# Side-chain swaps in an antibody against a bacterial FeoA-like protein

The target was a bacterial FeoA-like domain, from a family of small proteins associated with ferrous iron uptake. The site combined its N-terminal stretch, short helices, strand residues and nearby loops.

Target sequence: MSHVHARPLSDLQPGEEAIVAQVLATGRIRHRLLEMGFIRGARLKVEKLAPMGDPMELVIKGYHLSLRREEGQCILVEGGGQ

Starting antibody Fv: VH: QVQLQQSGPELVRPGASVKMSCKASGYTSTFPEIHWVKQRPGQALEWIGMIIRLVDRATLNQKFRGKATLNVDKSSNTAYMQLSSLTSEDSAVYYCARKYRGFEYWGQGTTLTVSS VL: DIQMTQSPASLSASVGETVTITCRASENVNNQLTWYQQKQGKSPQLLVYNANNLAEGVPSRFSGSGSGTQFSLKINSLQPEDFGGYFCQHRRYYPPTFGGGTKLEVK

The two are predicted to dock like this:
């Protein structure tokens, strides 16, 4: 691999799909992100971005949720960009 | 309106280290991530890396591992980059930038001159 | 790393002319290609994101096109303020790499 494939979820644009690789946060932030479904291997799709990219609207495990941009920066994903 | 204010120019000798800063201000003074870019005349710009403020975690371009260290001070909303073991190859303008859809917000640049 | 090959390296043109700058990626980057303008002594400014979307405040005489590995920036009816540097950048993978730049000079 000549380049890093994992990047923050906040880098994704509407229509991109990805797989959760890692949650960087610790403590309460980590616990909340895991409860929201951001576990390793979870598939997601970015549906739209509000102004300034915050919040992000996405589908994960078949349900819709709204995610703050700074939370999205704490989630590394792979396989985006279709 | 977002502004990124970088520290002033640096003149240093080979082998030294230098630390430069990038302070965010404006309507929203919180920058979740800060990117760093190197610009030398006659060469393409190079992405050095980025630091995620919330978790204090850096991702570096492999070319800059061992050369650059990125840090953030959350209380002052200031990102720092340290360059070590300086050579003439490190003489450049260094920018910090914030990304949304592309790099929309850039600091004014810090000029580093490494001279014997 | 994905190499970005930009051409031409320099270009001379007159006010009112139309010019095109090209950028080629060594691998597919989908539409994740950005264009920047940089005037001498100044910080870069975003012109185009996602290959063909104009950034806020960019005049409509600028347009971007392409996908995959081949991209273009077109400037219709050049104005005096358009002379300066231009470069592309892909954003599909880390590291996001830049083209070598094009210096647009007044003839």
């Amino acid at each position: 691999m000549s380049h890093v494939h994992a990047r923050p979820l906040s880098d994704l644009q509407p229509g991109e799909e990805a797989i959760v690789a890692q949650v960087l946060a610790t403590g309460r932030i980590r616990h909340r992100l895991l409860e929201m479904g951001f576990i390793r291997g979870a598939r997601l799709k970015v549906e739209k971005l509000a102004p300034m990219g915050d919040p992000m609207e996405l589908v994960i495990k078949g349900y819709h949720l709204s995610l703050r941009r700074e939370e999205g920066q704490c989630i590394l994903v792979e396989g985006g960009g279709q | 309106q977002v502004q990124l204010q970088q520290s002033g120019p640096e003149l240093v000798r080979p082998g030294a280290s230098v630390k430069m800063s990038c302070k965010a201000s404006g309507y929203t003074s919180t920058f979740p991530e800060i990117h760093w870019v190197k610009q030398r005349p006659g060469q393409a710009l190079e992405w050095i890396g980025m630091i995620i403020r919330l978790v204090d975690r850096a991702t570096l371009n492999q070319k800059f591992r061992g050369k650059a260290t990125l840090n953030v001070d959350k209380s002052s909303n200031t990102a720092y980059m340290q360059l070590s073991s300086l050579t003439s190859e490190d003489s450049a303008v260094y920018y910090c930038a914030r990304k949304y859809r592309g790099f929309e917000y850039w600091g004014q640049g810090t000029t580093l001159t490494v001279s014997s | 790393d994905i190499q970005m090959t930009q051409s031409p390296a320099s270009l001379s043109a007159s006010v009112g002319e139309t010019v095109t700058i090209t950028c080629r990626a060594s691998e597919n980057v989908n539409n994740q290609l950005t264009w920047y303008q940089q005037k001498q002594g100044k910080s870069p400014q975003l012109l185009v994101y996602n290959a063909n979307n104009l950034a806020e405040g960019v005049p409509s005489r600028f347009s971007g096109s392409g996908s995959g590995t081949q991209f273009s920036l077109k400037i219709n009816s050049l104005q005096p303020e358009d002379f300066g540097g231009y470069f592309c950048q892909h954003r599909r993978y880390y590291p996001p790499t830049f083209g070598g730049g094009t210096k647009l000079e007044v003839k």

All structures and binding effects here were computed, and none came from a laboratory measurement. HC and LC mark the antibody's heavy and light chains, numbered sequentially along each chain rather than by an antibody scheme. Residues without either prefix belong to the target. Each step was compared with the working design, meaning the best one so far.

## HC CDR3 and the CDR1 loops

With HC p.Arg98Gln and HC p.Arg101Ser applied, predicted binding was sharply reduced. HC Arg98 had sat near the like-charged Arg69, while HC Arg101 had only grazed Gln13. Easing that repulsion looked helpful on paper, but the variant could not be placed reliably on the target, and the old contacts did not explain the loss.

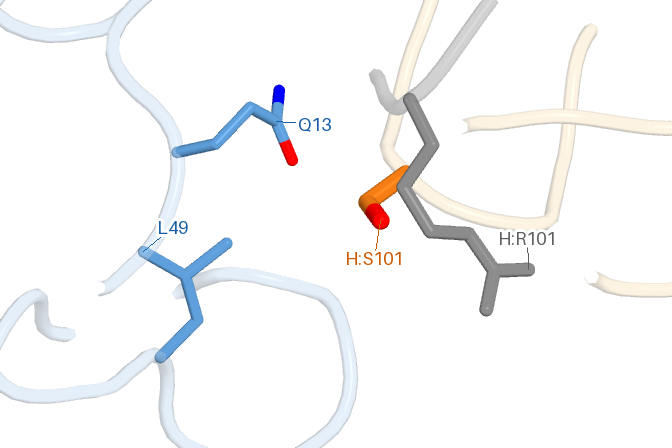
HC p.Arg101Ser beside Gln13 and Leu49, with the old side chain gray, the new one orange and target residues blue. Only one of the repeated predictions is pictured each time, with dashes for its possible hydrogen bonds; the discussion ignores those that don't recur across predictions.

The next step paired HC p.Pro32Asn with LC p.Gln32Trp: a probable impairment. HC Pro32 had rested against Glu70 and Gln73, and LC Gln32 had hydrogen-bonded to Glu16. No trustworthy complex emerged. A bulky indole may have fitted poorly at that polar spot, or replacing proline may have loosened the HC loop.

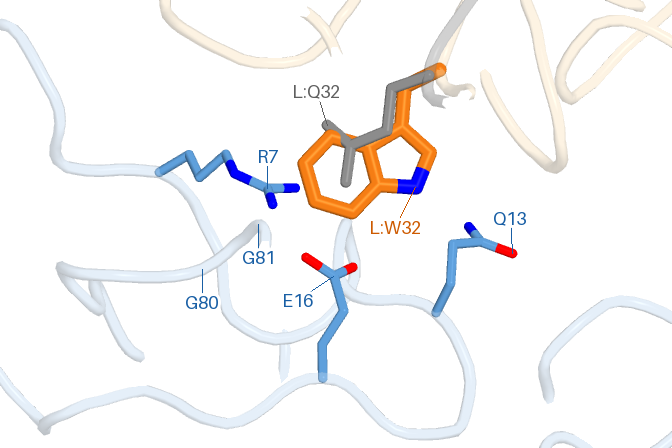
LC p.Gln32Trp with Arg7, Gln13 and Glu16.

## HC CDR2 and the hydrophobic patch

After HC p.Arg57Tyr and LC p.Arg91Ser, modelled binding improved. HC Arg57 had merely brushed Gln22 and Leu24, whereas the tyrosine lay against Leu24 and Leu76. An aromatic ring plausibly suited those leucines better than a charged group did, although the swaps were not tested separately. LC position 91 stayed marginally in touch with Arg7. Elsewhere, LC Glu27 gained a hydrogen bond to Ser2 and LC Tyr94 lost one to Asp11. Both swaps entered the working design.

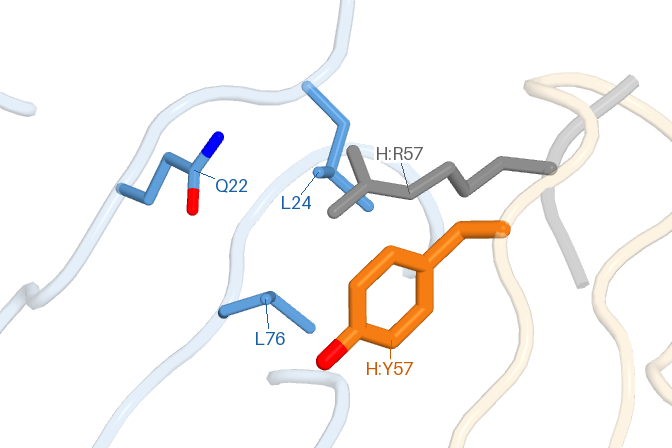
HC p.Arg57Tyr with Gln22, Leu24 and Leu76.

Once HC p.Leu54Asn and LC p.Tyr94Gln were introduced, the antibody became a much weaker binder in the prediction. HC Leu54 had packed against Glu70 and Cys74, and LC Tyr94 against Arg7 and Pro8. The variant had no dependable pose, perhaps because polar amides had replaced two packing surfaces at once.

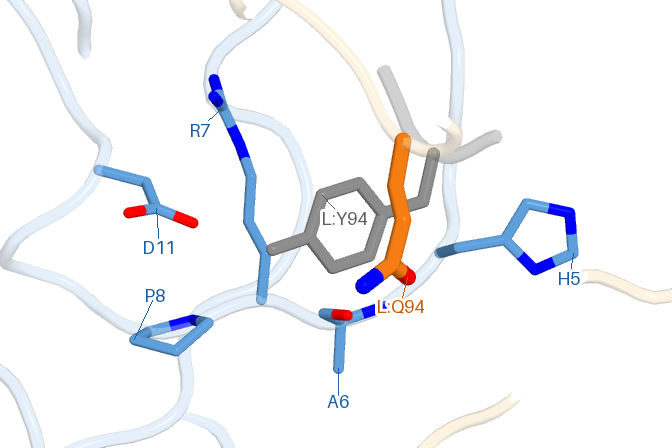
LC p.Tyr94Gln with His5, Arg7, Pro8 and Asp11.

With HC p.Ile52Leu and LC p.Asn50Tyr included, the antibody was expected to underperform the working design. HC Leu52 met Pro8 and Gln73 just as the isoleucine had. LC Tyr50 turned a faint touch on Gln13 into packing and a hydrogen bond. These contacts left the decline unexplained, a reminder that added contact need not improve a design.

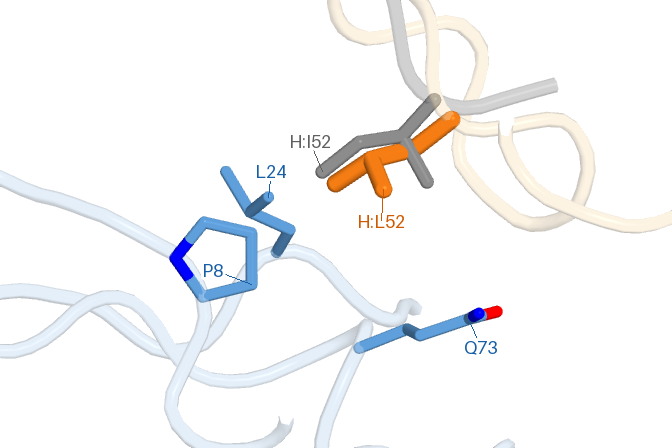
HC p.Ile52Leu with Pro8, Leu24 and Gln73.

## The CDR3 loops and their neighbors

With LC p.Arg92Ser and LC p.Tyr94Arg applied, binding was presumably reduced. The backbone hydrogen bond between LC Arg92 and Arg7 dwindled to a slight touch, and LC Arg94 scarcely reached Pro8, where tyrosine had covered both Arg7 and Pro8. The LC Glu27 bond to Ser2 and LC Tyr93 packing on Val4 also disappeared. A flexible cation was probably a poor substitute for a ring next to Arg7.

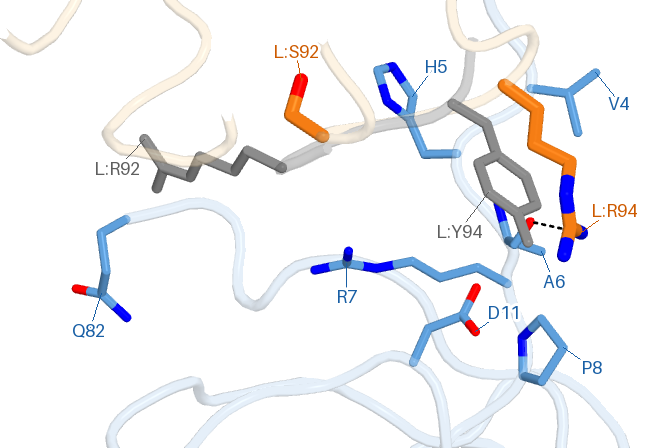
LC p.Tyr94Arg and LC p.Arg92Ser along the target stretch from Val4 to Pro8, with Asp11.

Next came HC p.Lys99Glu with HC p.Tyr100Lys: probably a severe impairment. HC Lys99 had formed a salt bridge with Asp11 and a backbone hydrogen bond with Arg69, while HC Tyr100 had lain on Met52 and Gly53. The variant's placement was uncertain. Plausibly, the glutamate repelled Asp11 and the lysine could not replace the ring's flat surface.

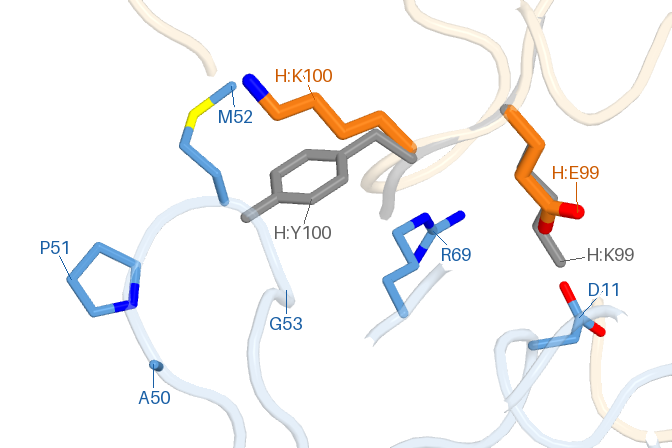
HC p.Tyr100Lys and HC p.Lys99Glu, laid onto the earlier design's pose, with Asp11, Met52, Gly53 and Arg69.

Computed binding deteriorated after LC p.Tyr93Met and LC p.Tyr94Ser. LC Met93 packed on His5, where the tyrosine had used Val4, and the LC Glu27 bond to Ser2 was lost. LC Ser94 made no lasting contact, likely being too small to cover Arg7 and Pro8.

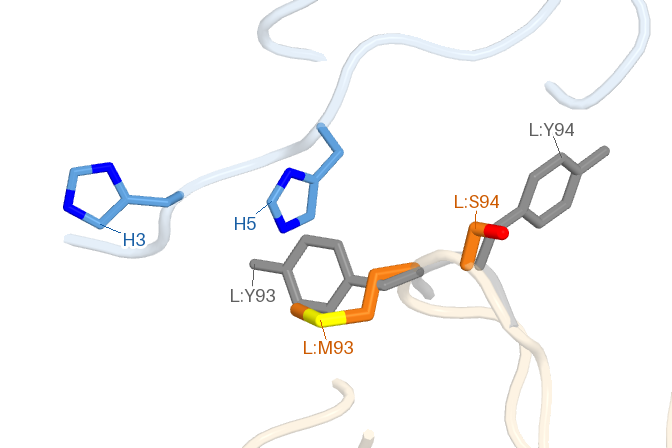
LC p.Tyr94Ser and LC p.Tyr93Met with His3 and His5, the old binder laid onto the new pose.

Once LC p.Gln32Asn and LC p.Tyr93Arg were introduced, the antibody became a tighter binder in the model. LC Gln32 had by then been simply packing against Glu16, and the shorter asparagine hydrogen-bonded to it. LC Arg93 kept the packing on Val4, so that contact apparently needed no ring. LC Ser91 gained a backbone hydrogen bond with Arg7, while LC Glu27 released Ser2. Better polar geometry may have been responsible, and both swaps were carried forward.

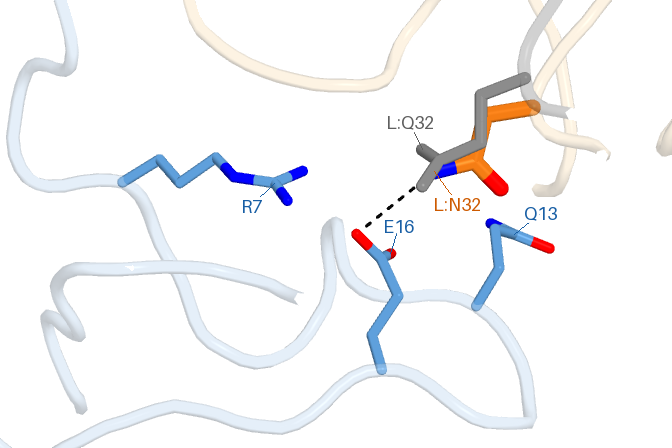
LC p.Gln32Asn with Arg7, Gln13 and Glu16.

Carrying HC p.Arg101Asn and LC p.Asn32Glu, the antibody was predicted to fall short of the working design. HC Arg101 had hydrogen-bonded to the Ala50 backbone, but the asparagine held no steady contact. LC Glu32 formed a salt bridge with Arg7, yet traded the bond to Glu16 for a like-charge encounter. Those costs seemingly outweighed the bridge, along with new HC Val55 packing on Ala25 and a restored LC Tyr94 bond to Asp11.

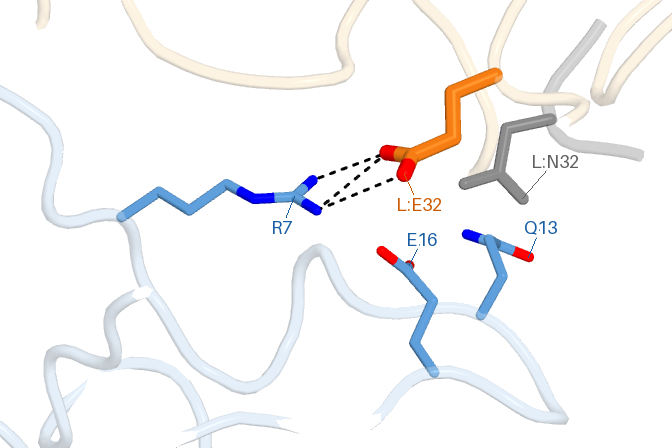
LC p.Asn32Glu with Arg7, Gln13 and Glu16.

## Packing across the site

With HC p.Tyr57Ile and LC p.Asn50Leu applied, predicted binding was reduced. HC Ile57 kept Leu24 but missed Leu76, suggesting that reach mattered as well as hydrophobicity. LC Leu50 still packed on Gln13 but could not make the hydrogen bond that the asparagine had by then acquired. The pose also shifted: HC Leu54 left Cys74 and picked up Ile29, HC Val55 left Leu24, HC Ile52 reached Cys74, and HC Glu33 settled against Gln73.

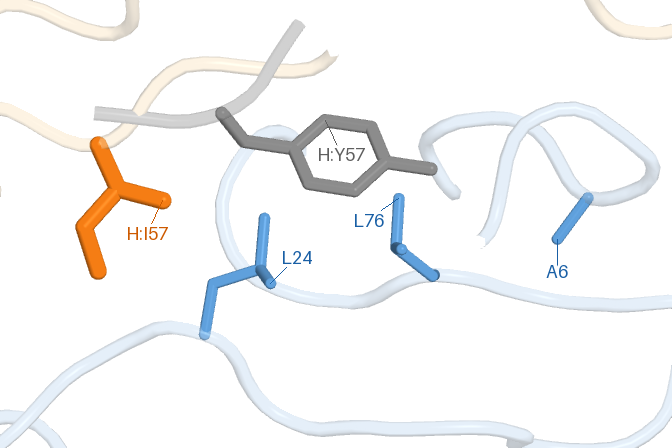
HC p.Tyr57Ile with Ala6, Leu24 and Leu76.

The following step combined HC p.Tyr100Asn and LC p.Tyr94Glu: a probable impairment, and a large one. HC Tyr100 had packed on Met52, Gly53 and Arg69 and bonded to the Met52 and Gly53 backbones. The asparagine kept the Met52 bond and added bonds to Arg69, but packed only on Arg69. LC Glu94 exchanged packing on Arg7 and Pro8 for a backbone hydrogen bond with His5, and LC Asn50 lost its bond to Gln13. HC Arg101 moved onto the loop from Pro51 to Gly53, but the new contacts apparently could not make up for the missing rings.

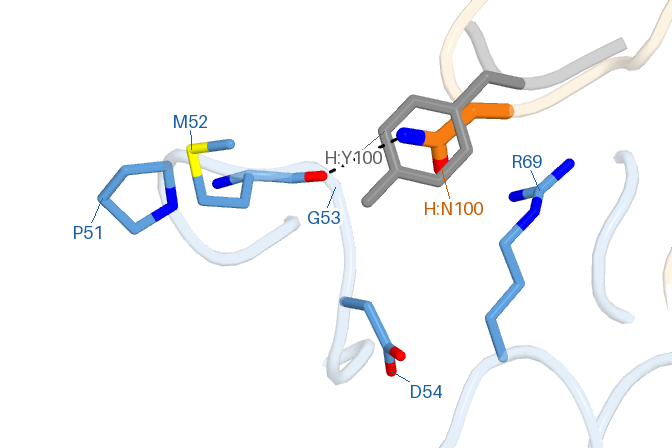
HC p.Tyr100Asn with Pro51, Met52, Gly53 and Arg69.

After HC p.Ile52Phe and LC p.Tyr94Trp, modelled binding deteriorated badly. HC Phe52 retained Pro8 and Gln73, while LC Trp94 kept Pro8 but took up Leu76 in place of Arg7. HC Met50 lost Pro8 and HC Tyr57 lost Leu76, suggesting that the larger rings crowded out their neighbors.

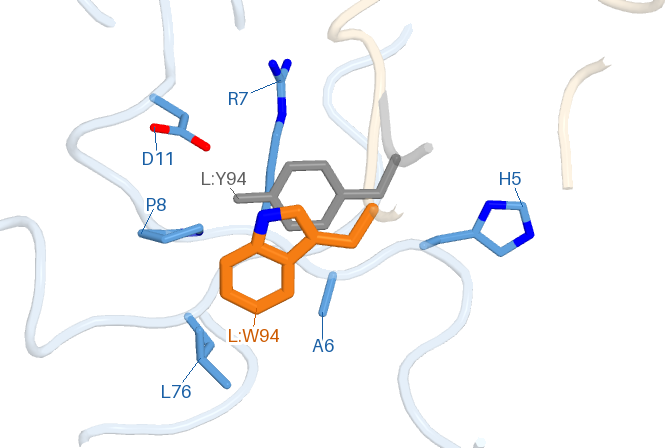
LC p.Tyr94Trp with Arg7, Pro8, Asp11 and Leu76.

## Around Asp11 and Gln13

Once HC p.Pro32Leu and HC p.Lys99Phe were introduced, the antibody became a tighter predicted binder. HC Pro32 no longer had a steady contact, and the leucine only skimmed Gln73. HC Phe99 kept the packing on Asp11 but gave up the lysine's salt bridge and its backbone bond with Arg69. Around them, HC Phe31 gained a backbone hydrogen bond with Gln73, HC Arg101 packed on Gln13, and LC Tyr94 paired backbones with His5, though HC Leu54 lost Cys74. The benefit may have come from this wider settling. The salt bridge was dispensable in this combination, and both swaps were kept.

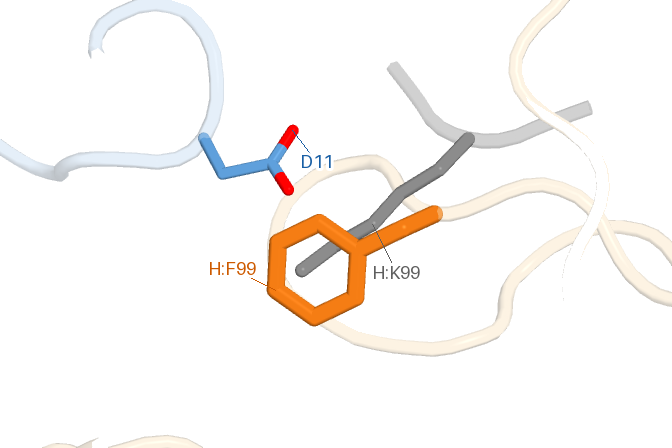
HC p.Lys99Phe beside Asp11.

With HC p.Arg101Lys and LC p.Pro95Asn included, the antibody was expected to trail the working design by a wide margin. HC Arg101 had packed on Gln13, LC Pro95 had only just reached His5, and the variant yielded no reliable pose. Those modest contacts explained little. The positive charge was preserved, so arginine's shape or proline's hold on the LC loop may have mattered.

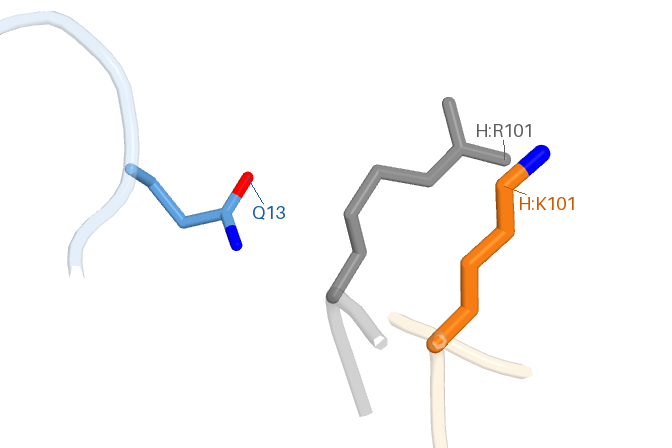
HC p.Arg101Lys beside Gln13.

## What the predictions favored

The best design carried HC p.Pro32Leu, p.Arg57Tyr and p.Lys99Phe, together with LC p.Gln32Asn, p.Arg91Ser and p.Tyr93Arg. Its predicted binding was far better than that of the starting antibody, with moderate confidence in the modelled interface.

Final antibody Fv: VH: QVQLQQSGPELVRPGASVKMSCKASGYTSTFLEIHWVKQRPGQALEWIGMIIRLVDYATLNQKFRGKATLNVDKSSNTAYMQLSSLTSEDSAVYYCARFYRGFEYWGQGTTLTVSS VL: DIQMTQSPASLSASVGETVTITCRASENVNNNLTWYQQKQGKSPQLLVYNANNLAEGVPSRFSGSGSGTQFSLKINSLQPEDFGGYFCQHSRRYPPTFGGGTKLEVK

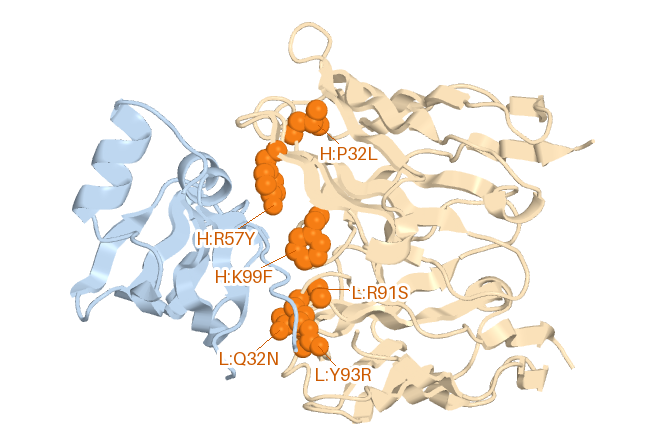
The whole final complex, with the target pale blue, the binder pale orange and side chains that differ from the start as orange spheres.

Because swaps always came in pairs, the preferences at single positions remained inferences. The predictions favored three tyrosines: LC Tyr94 along His5 to Pro8 with a hydrogen bond to Asp11, HC Tyr100 on Met52 and Gly53, and HC Tyr57 across Leu24 and Leu76. Moderately sized nonpolar residues filled in, with HC Met50 and HC Ile52 on Pro8, HC Leu54 on Glu70, and HC Val55 on Leu24 and Cys74. HC Phe99, alongside HC Leu32, was favored over lysine at Asp11.

At the polar edge, the predictions favored HC Arg101 and LC Asn50 by Gln13, and backbone hydrogen bonds from LC Ser91 and LC Arg92 to Arg7. A small neutral amide did best at LC position 32, although its bond to Glu16 was not evident in the final model. The things to avoid were acidic side chains facing Asp11 or Glu16, extra bulk around Pro8, and trading the packing tyrosines for smaller or charged residues, even ones offering new hydrogen bonds.